# Fitting a nanobody to a partly greasy, partly polar surface

A surface that mixes hydrocarbon with polar groups poses a chemical problem: a binder has to cover the greasy parts while finding partners for any polar atoms it cuts off from water. This site, on a mobilization protein from Planktothrix (the sequence may be just one domain), carries both kinds along its helices.

Target sequence: MKNPTKFQNQSKLKRIDVRVSEAELLLLQQYSTERQLSISEYVRRCSLSRNLPRPPTHSSKTTLSILVSKLIEELSALNTIARSSNHPDISERAVSIAQLLSEISQVSL

Starting nanobody: DVQLQASGGGSVQAGGSLRLSCVASQNIFSNYLSGWYRQVPGSQRERVALILRAFIFYAGSVEGRFTISRDNAKNSIYLQMNNLKPEDSAVYYCRAQRGRDYWGQGTQVTVSS

Predicted structure:
């Protein structure tokens, strides 16, 4: 059994009705879904200044962006060595890798 | 939807210098592979210099003479060309890659002996 006492304690809950446009409803659905909340709970937390859970999609994009930045830094260091050692074949590979890293950033966004 | 405007070309004597500029209509150079290409009539465009964040590439023929740079506040990339040679004469194009290729209109560089 989940919580019969929870439901009894919630007998004092009141309802509000809010009219929204179709576009506003779609945005509320998007925002609540991103945070894995119902629309009702999302509105409740926002209007009462409660903490919102962080959207998982936003966190994943931030992590990928950081990793891509680190990879570009390592690639730059390797290419500097290749240039100073006159290894043009390595520099060509570095360009190929730079192209792929740029494309990863574009697809993830 | 992104427009690139190249400028700074001109005629110069061998050994001289020029600075090319490419201004974008929106922020594209800060995070996307960008750079300069050049083309002599009847030939394919060739890579001159590329930039992606900290990564910089130069063609062997321009290494040590050309310097690519970026100013994110001005949505611009630059190519400082020193010790110019007649072989550097070409139309120079800036490029940025964001989902597709964006090319500037080109700026002519002519180096006379």
């Amino acid at each position: 059994m989940k919580n019969p006492t929870k439901f009894q304690n919630q007998s004092k809950l009141k309802r509000i009705d809010v009219r929204v446009s179709e576009a506003e409803l779609l945005l509320l659905q998007q925002y609540s879904t991103e945070r894995q909340l119902s629309i009702s709970e999302y509105v409740r937390r926002c209007s009462l200044s409660r903490n919102l859970p962080r959207p998982p999609t936003h966190s994943s994009k931030t992590t990928l962006s950081i990793l891509v930045s680190k990879l570009i830094e390592e690639l730059s260091a390797l290419n500097t060595i290749a240039r100073s050692s006159n290894h043009p074949d390595i520099s060509e590979r570095a360009v190929s890798i730079a192209q792929l890293l740029s494309e990863i950033s574009q697809v993830s966004l | 939807d992104v427009q690139l405007q190249a400028s700074g070309g001109g005629s110069v004597q061998a050994g001289g210098s020029l600075r090319l500029s490419c201004v974008a209509s929106q922020n594209i150079f800060s995070n996307y592979l960008s750079g300069w290409y050049r083309q002599v009539p009847g030939s394919q465009r060739e890579r001159v210099a590329l930039i992606l964040r900290a990564f910089i590439f130069y063609a062997g023929s321009v290494e040590g003479r050309f310097t690519i740079s970026r100013d994110n506040a001005k949505n611009s990339i630059y190519l400082q060309m020193n010790n110019l040679k007649p072989e550097d004469s070409a139309v120079y194009y800036c490029r940025a890659q964001r989902g597709r290729d964006y090319w500037g209109q080109g700026t002519q560089v002519t180096v006379s002996s």

Numbering is sequential along each chain and follows no antibody scheme. All structures and binding effects here are computed by a model, not measured. Each design applies script-chosen changes to the current lead, initially the starting nanobody, so changed residues always belong to the binder.

## 1. Positions 55 and 58

The first design puts alanine in place of Phe55 and phenylalanine in place of Tyr58, both in the CDR2 loop. Phe55 nestles among the target's Leu75, Ser76, Asn79, Ala94, Val95 and Ala98, while Tyr58 rests against target Arg83.

Computed binding drops sharply, and the model cannot place the nanobody reliably. Losing the well-surrounded Phe55 ring is a plausible cause, though this design cannot separate the two changes.

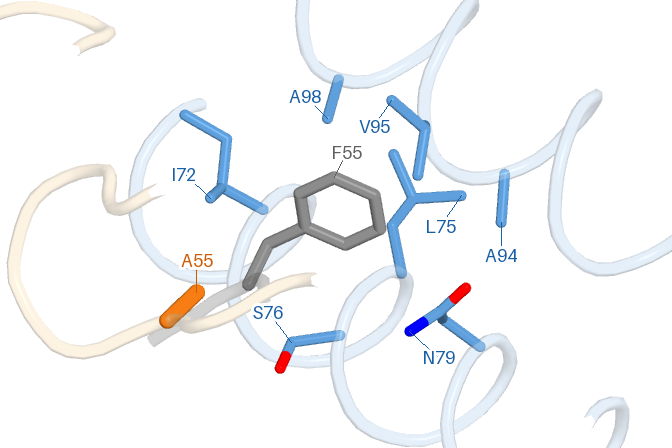
Alanine (orange) in place of Phe55 (gray), with target residues including Leu75, Val95 and Ala98 in blue. Each close-up shows one of several predicted models, with close polar atoms joined by dashes; a bond that most other predictions lack is treated as absent in the text.

## 2. Position 33

In CDR1, histidine goes in place of Leu33, which touches target Gln99 and hydrogen-bonds through its backbone to target Ser102.

The design underperforms in silico. His33 only grazes those residues, and the binder's Arg47 loses contact with target Val95, suggesting a looser fit in this setting.

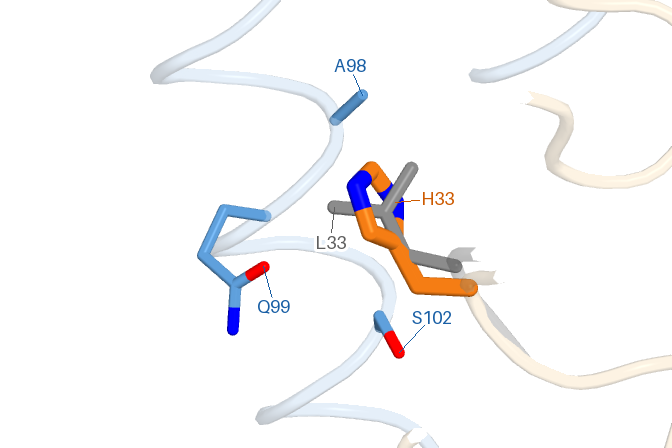
Histidine in place of Leu33, near target Ala98, Gln99 and Ser102.

## 3. Positions 50, 53, 56 and 57

CDR2 takes valine in place of Leu50, tyrosine in place of Arg53, leucine in place of Ile56 and tyrosine in place of Phe57. Leu50 touches target Val95, and Arg53 meets target Ile72 and hydrogen-bonds to target Ser69. The Ile56 backbone bonds to target Asn79, while Phe57 covers target Ser91 and Val95.

Computed binding goes up, making this the current lead. Tyr57 adds contact and a hydrogen bond with target Glu92. The other contacts at these positions persist, except the Ser69 bond. Elsewhere, binder Leu33 and Gln97 lose hydrogen bonds to target Ser102 and Gln99 respectively, and binder Leu52 leaves Ser102. The Glu92 bond may outweigh these losses, but no change is isolated here.

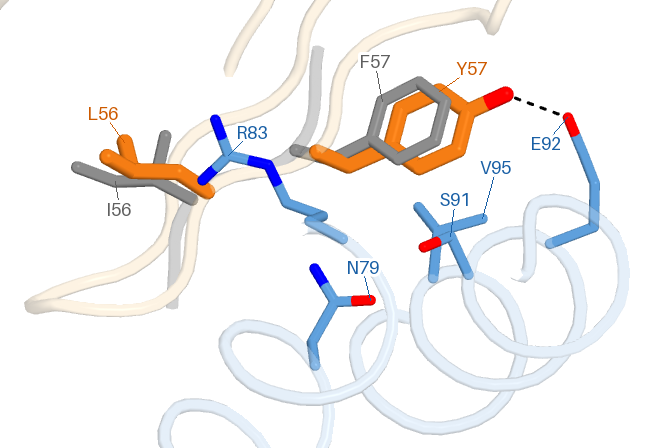
Tyrosine in place of Phe57 and leucine in place of Ile56, near target Asn79, Glu92 and Val95.

## 4. Position 50

Next comes threonine in place of Val50, which sits against target Val95.

The design badly underperforms in silico, with no dependable binding arrangement. Threonine is shaped like valine, so the likely trouble is a hydroxyl pressed against hydrocarbon.

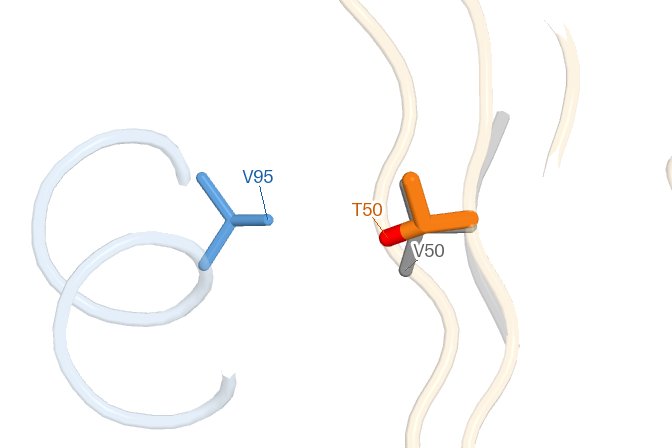
Threonine in place of Val50, beside target Val95.

## 5. Positions 53, 55, 57 and 58

This design has arginine in place of Tyr53, leucine in place of Phe55, arginine in place of Tyr57 and alanine in place of Tyr58. On the target, these rings respectively meet Ile72, the pocket around Leu75, the Glu92 patch and Arg83.

Computed binding falls steeply, and the docking becomes uncertain. Stripping so much aromatic surface probably spoils the fit, although no single change can be blamed.

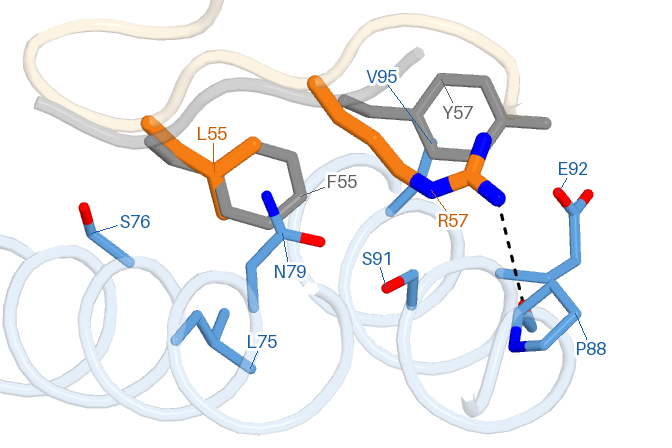
Leucine in place of Phe55 and arginine in place of Tyr57, near target Leu75, Glu92 and Val95.

## 6. Position 95

In CDR3, histidine goes in place of the binder's Arg95, which only brushes target Gln99.

The design outperforms in silico and becomes the current lead. His95 makes no lasting target contact, while binder Gln97 now hydrogen-bonds to target Gln106 through its side chain instead of its backbone. The contacts do not clearly explain the gain, which may be indirect.

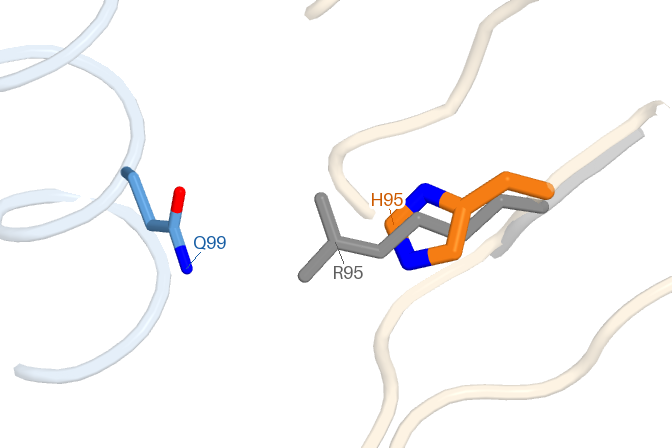
Histidine in place of binder Arg95, near target Gln99.

## 7. Positions 33, 50, 54 and 57

The changes are isoleucine in place of Leu33, leucine in place of Val50, asparagine in place of Ala54 and valine in place of Tyr57. Leu33 lies against target Ala98, Gln99 and Ser102, and Val50 against target Val95. The Ala54 backbone bonds to target Ser76, and Tyr57 to target Glu92.

Computed binding goes far down, leaving no trustworthy model of the complex. Valine cannot supply tyrosine's hydrogen bond, which is one possible cause among several.

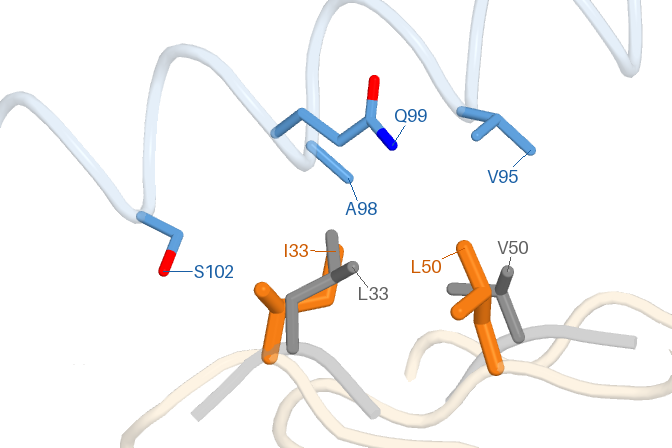
Isoleucine in place of Leu33 and leucine in place of Val50, near target Val95, Ala98 and Gln99.

## 8. Position 55

Tyrosine in place of Phe55 adds a hydroxyl to the ring lodged among target Leu75, Ala94, Val95 and their neighbors.

The result underperforms heavily in silico, and its placement is unreliable. The pocket probably lacks either room or a suitable partner for the hydroxyl.

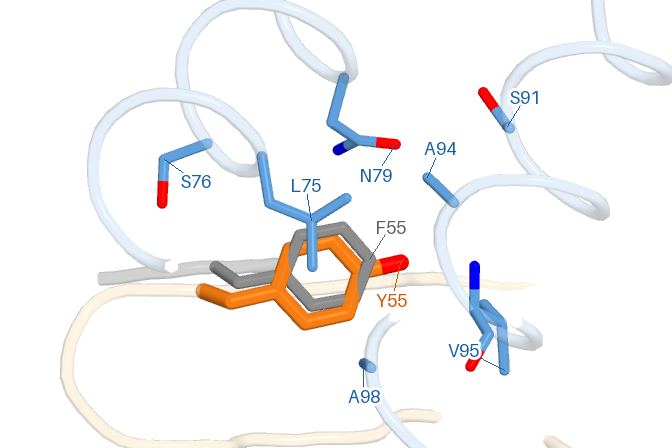
Tyrosine in place of Phe55, among target Leu75, Asn79, Ala94 and Val95.

## 9. Position 55

Tryptophan in place of Phe55 offers the same target pocket a larger, double ring.

Computed binding plunges, and the model settles on no convincing complex. Tryptophan may simply be the wrong size and shape for this space.

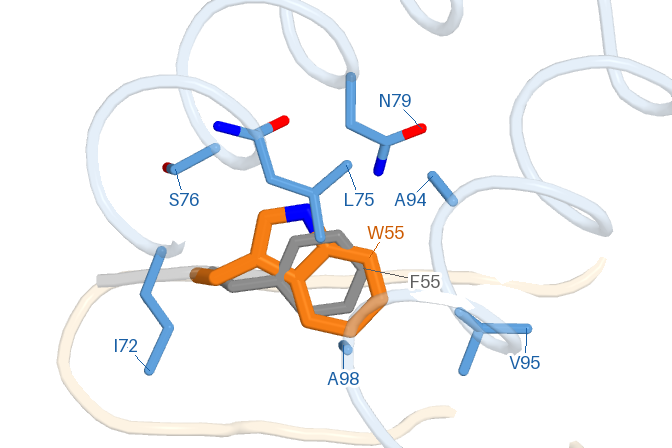
Tryptophan in place of Phe55, laid onto the earlier design's pose near target Leu75, Val95 and Ala98.

## 10. Position 58

Here tryptophan stands in place of Tyr58, the ring leaning on target Arg83.

In silico, it underperforms by a wide margin. Trp58 still touches Arg83 and even adds a backbone hydrogen bond to it, while binder Leu33 loses target Ala98. These small shifts do not explain so large a drop.

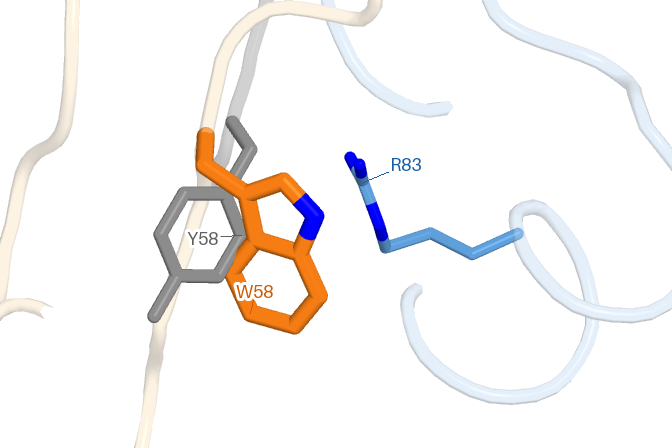
Tryptophan in place of Tyr58, beside target Arg83.

## 11. Position 33

Histidine in place of Leu33 returns, now in a lead where the leucine touches target Ala98, Gln99 and Ser102.

Computed binding is essentially unchanged, and the current lead keeps leucine. His33 retains only Gln99, but binder Leu52 regains Ser102, perhaps compensating. Comparison with design 2 suggests that a change's cost depends on the surrounding sequence.

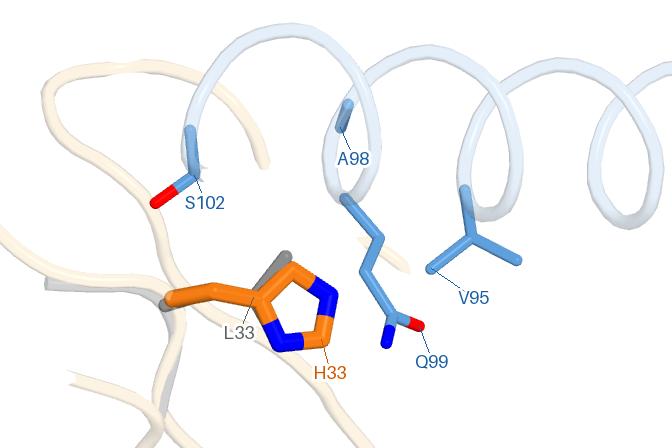
Histidine in place of Leu33, near target Val95, Ala98, Gln99 and Ser102.

## 12. Position 57

Phenylalanine goes in place of Tyr57, which covers target Ser91, Glu92 and Val95 and hydrogen-bonds to the glutamate.

Computed binding goes down sharply. The ring still touches all three residues, but the hydrogen bond is gone. Since only the hydroxyl differs, its bond to the carboxylate very likely matters.

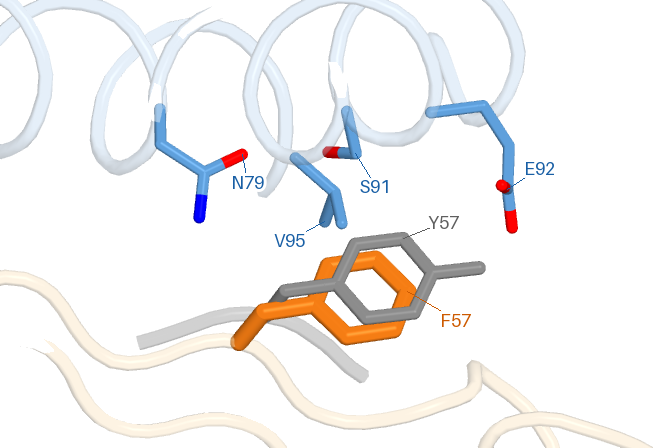
Phenylalanine in place of Tyr57, near target Ser91, Glu92 and Val95.

## 13. Positions 33 and 55

This design pairs lysine in place of Leu33, which touches target Ala98, Gln99 and Ser102, with tyrosine in place of the pocket-filling Phe55.

It greatly underperforms in silico and cannot be docked with confidence. Tyr55 alone does likewise in design 8, so lysine's effect remains unknown.

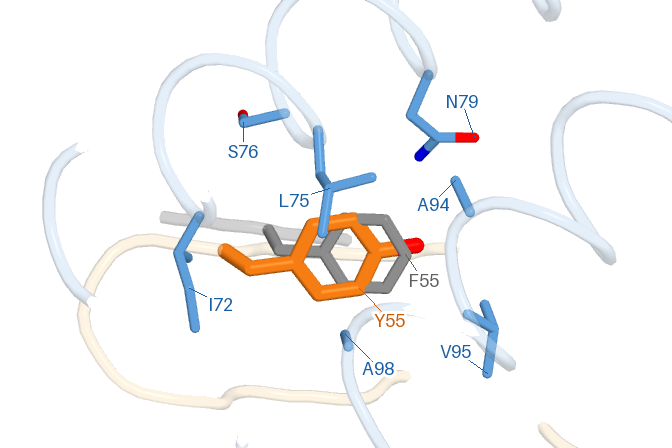
Tyrosine in place of Phe55, near target Ile72, Leu75 and Ala98.

## 14. Positions 32, 33, 50 and 55

CDR1 gets phenylalanine in place of Tyr32 and alanine in place of Leu33, which meet target Gln106 and the target's Gln99 patch respectively. CDR2 gets glutamate in place of Val50 and glutamine in place of Phe55, both neighbors of target Val95.

Computed binding tumbles, and no clear orientation emerges. Polar groups at greasy contacts are a reasonable suspect, though the changes cannot be disentangled.

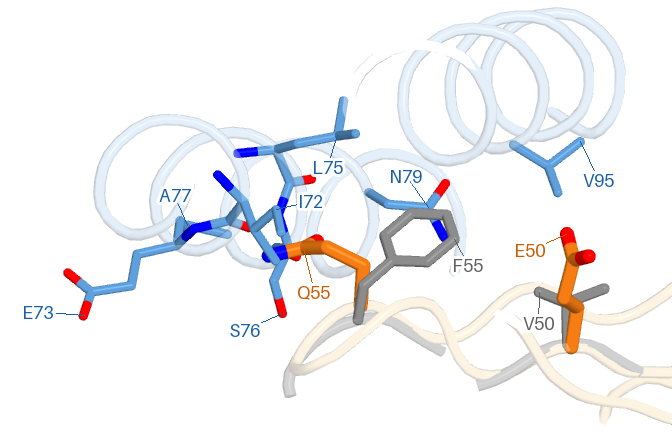
Glutamine in place of Phe55 and glutamate in place of Val50, laid onto the earlier design's pose near target Leu75, Ser76 and Val95.

## 15. Positions 33 and 58

Tyrosine goes in place of Leu33, which touches target Ala98, Gln99 and Ser102, and phenylalanine in place of Tyr58, which touches target Arg83.

Computed binding rises, and both changes enter the current lead. Tyr33 spans target Val95, Ala98 and Gln99, with a backbone hydrogen bond to Ser102. Phe58 keeps the Arg83 contact, and binder Leu52 regains Ser102. The longer reach of Tyr33 may help, but either change could be responsible.

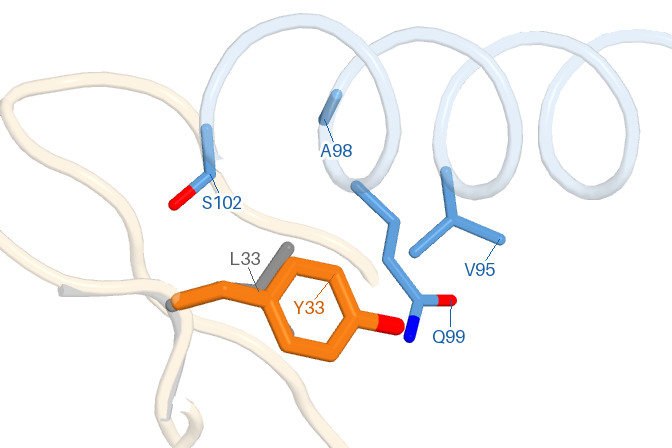
Tyrosine in place of Leu33, near target Val95, Ala98, Gln99 and Ser102.

## 16. Position 50

Glycine in place of Val50 removes a side chain that meets target Val95.

The design underperforms severely in silico. Gly50 has no stable target contact, and binder Tyr33 loses target Ala98. Binder Gln97 and Gly99 give up their bonds to target Gln106, while binder Tyr32 gains one and Gln97 turns to target Gln99. A gap beside Val95 probably costs more than these new bonds repay.

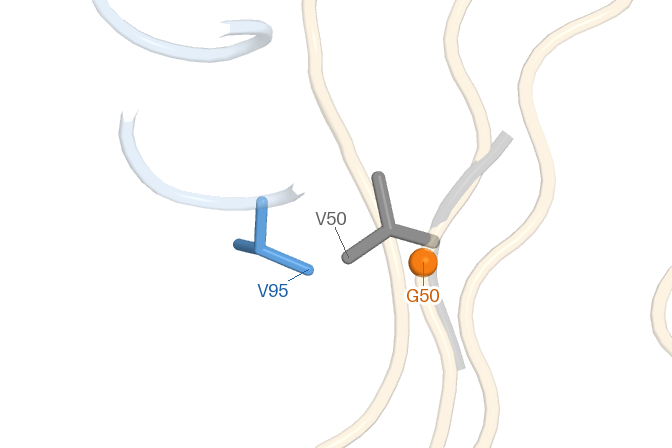
Glycine in place of Val50, beside target Val95.

## 17. Position 52

Valine in place of Leu52 shortens a CDR2 side chain that bridges target Ile72, Ala98 and Ser102.

Computed binding goes down. Val52 only skims all three, apparently lacking leucine's reach.

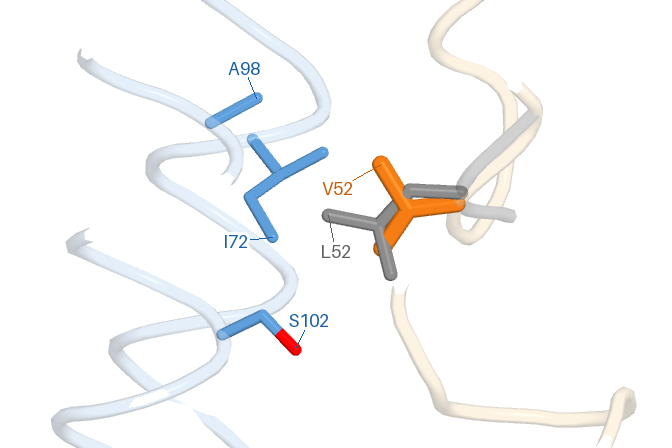
Valine in place of Leu52, near target Ile72, Ala98 and Ser102.

## What this target wants

The best overall is design 15, which also carries the changes from designs 3 and 6 and far outperforms the starting nanobody in silico.

Final nanobody: DVQLQASGGGSVQAGGSLRLSCVASQNIFSNYYSGWYRQVPGSQRERVAVILYAFLYFAGSVEGRFTISRDNAKNSIYLQMNNLKPEDSAVYYCHAQRGRDYWGQGTQVTVSS

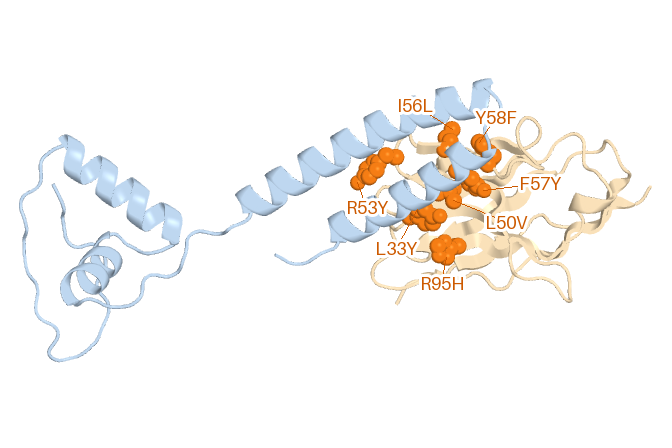
The final complex, with the target pale blue, the binder pale orange and side chains that differ from the start as orange spheres.

The predictions favor an interface built around the binder's CDR2. Phe55 fills the pocket lined by target Leu75, Ala94, Val95 and Ala98. Position 50 suits a hydrocarbon such as valine against target Val95, and position 52 prefers leucine's length. Tyr57 supplies both a ring and a hydrogen-bond donor for target Glu92.

Around that core, the favored design has Tyr33 along the target helix, Phe58 against target Arg83, and binder His95 without steady target contact. The nanobody's framework residues Arg47 and Glu63 form salt bridges with target Glu92 and Arg83 respectively, though neither is tested by a change.

The predictions disfavor tyrosine or tryptophan at 55, threonine or glycine at 50, valine at 52, phenylalanine at 57 and tryptophan at 58. Above all, they favor putting hydroxyls where a partner awaits, as at 57, and keeping them out of the greasy contacts at 50 and 55.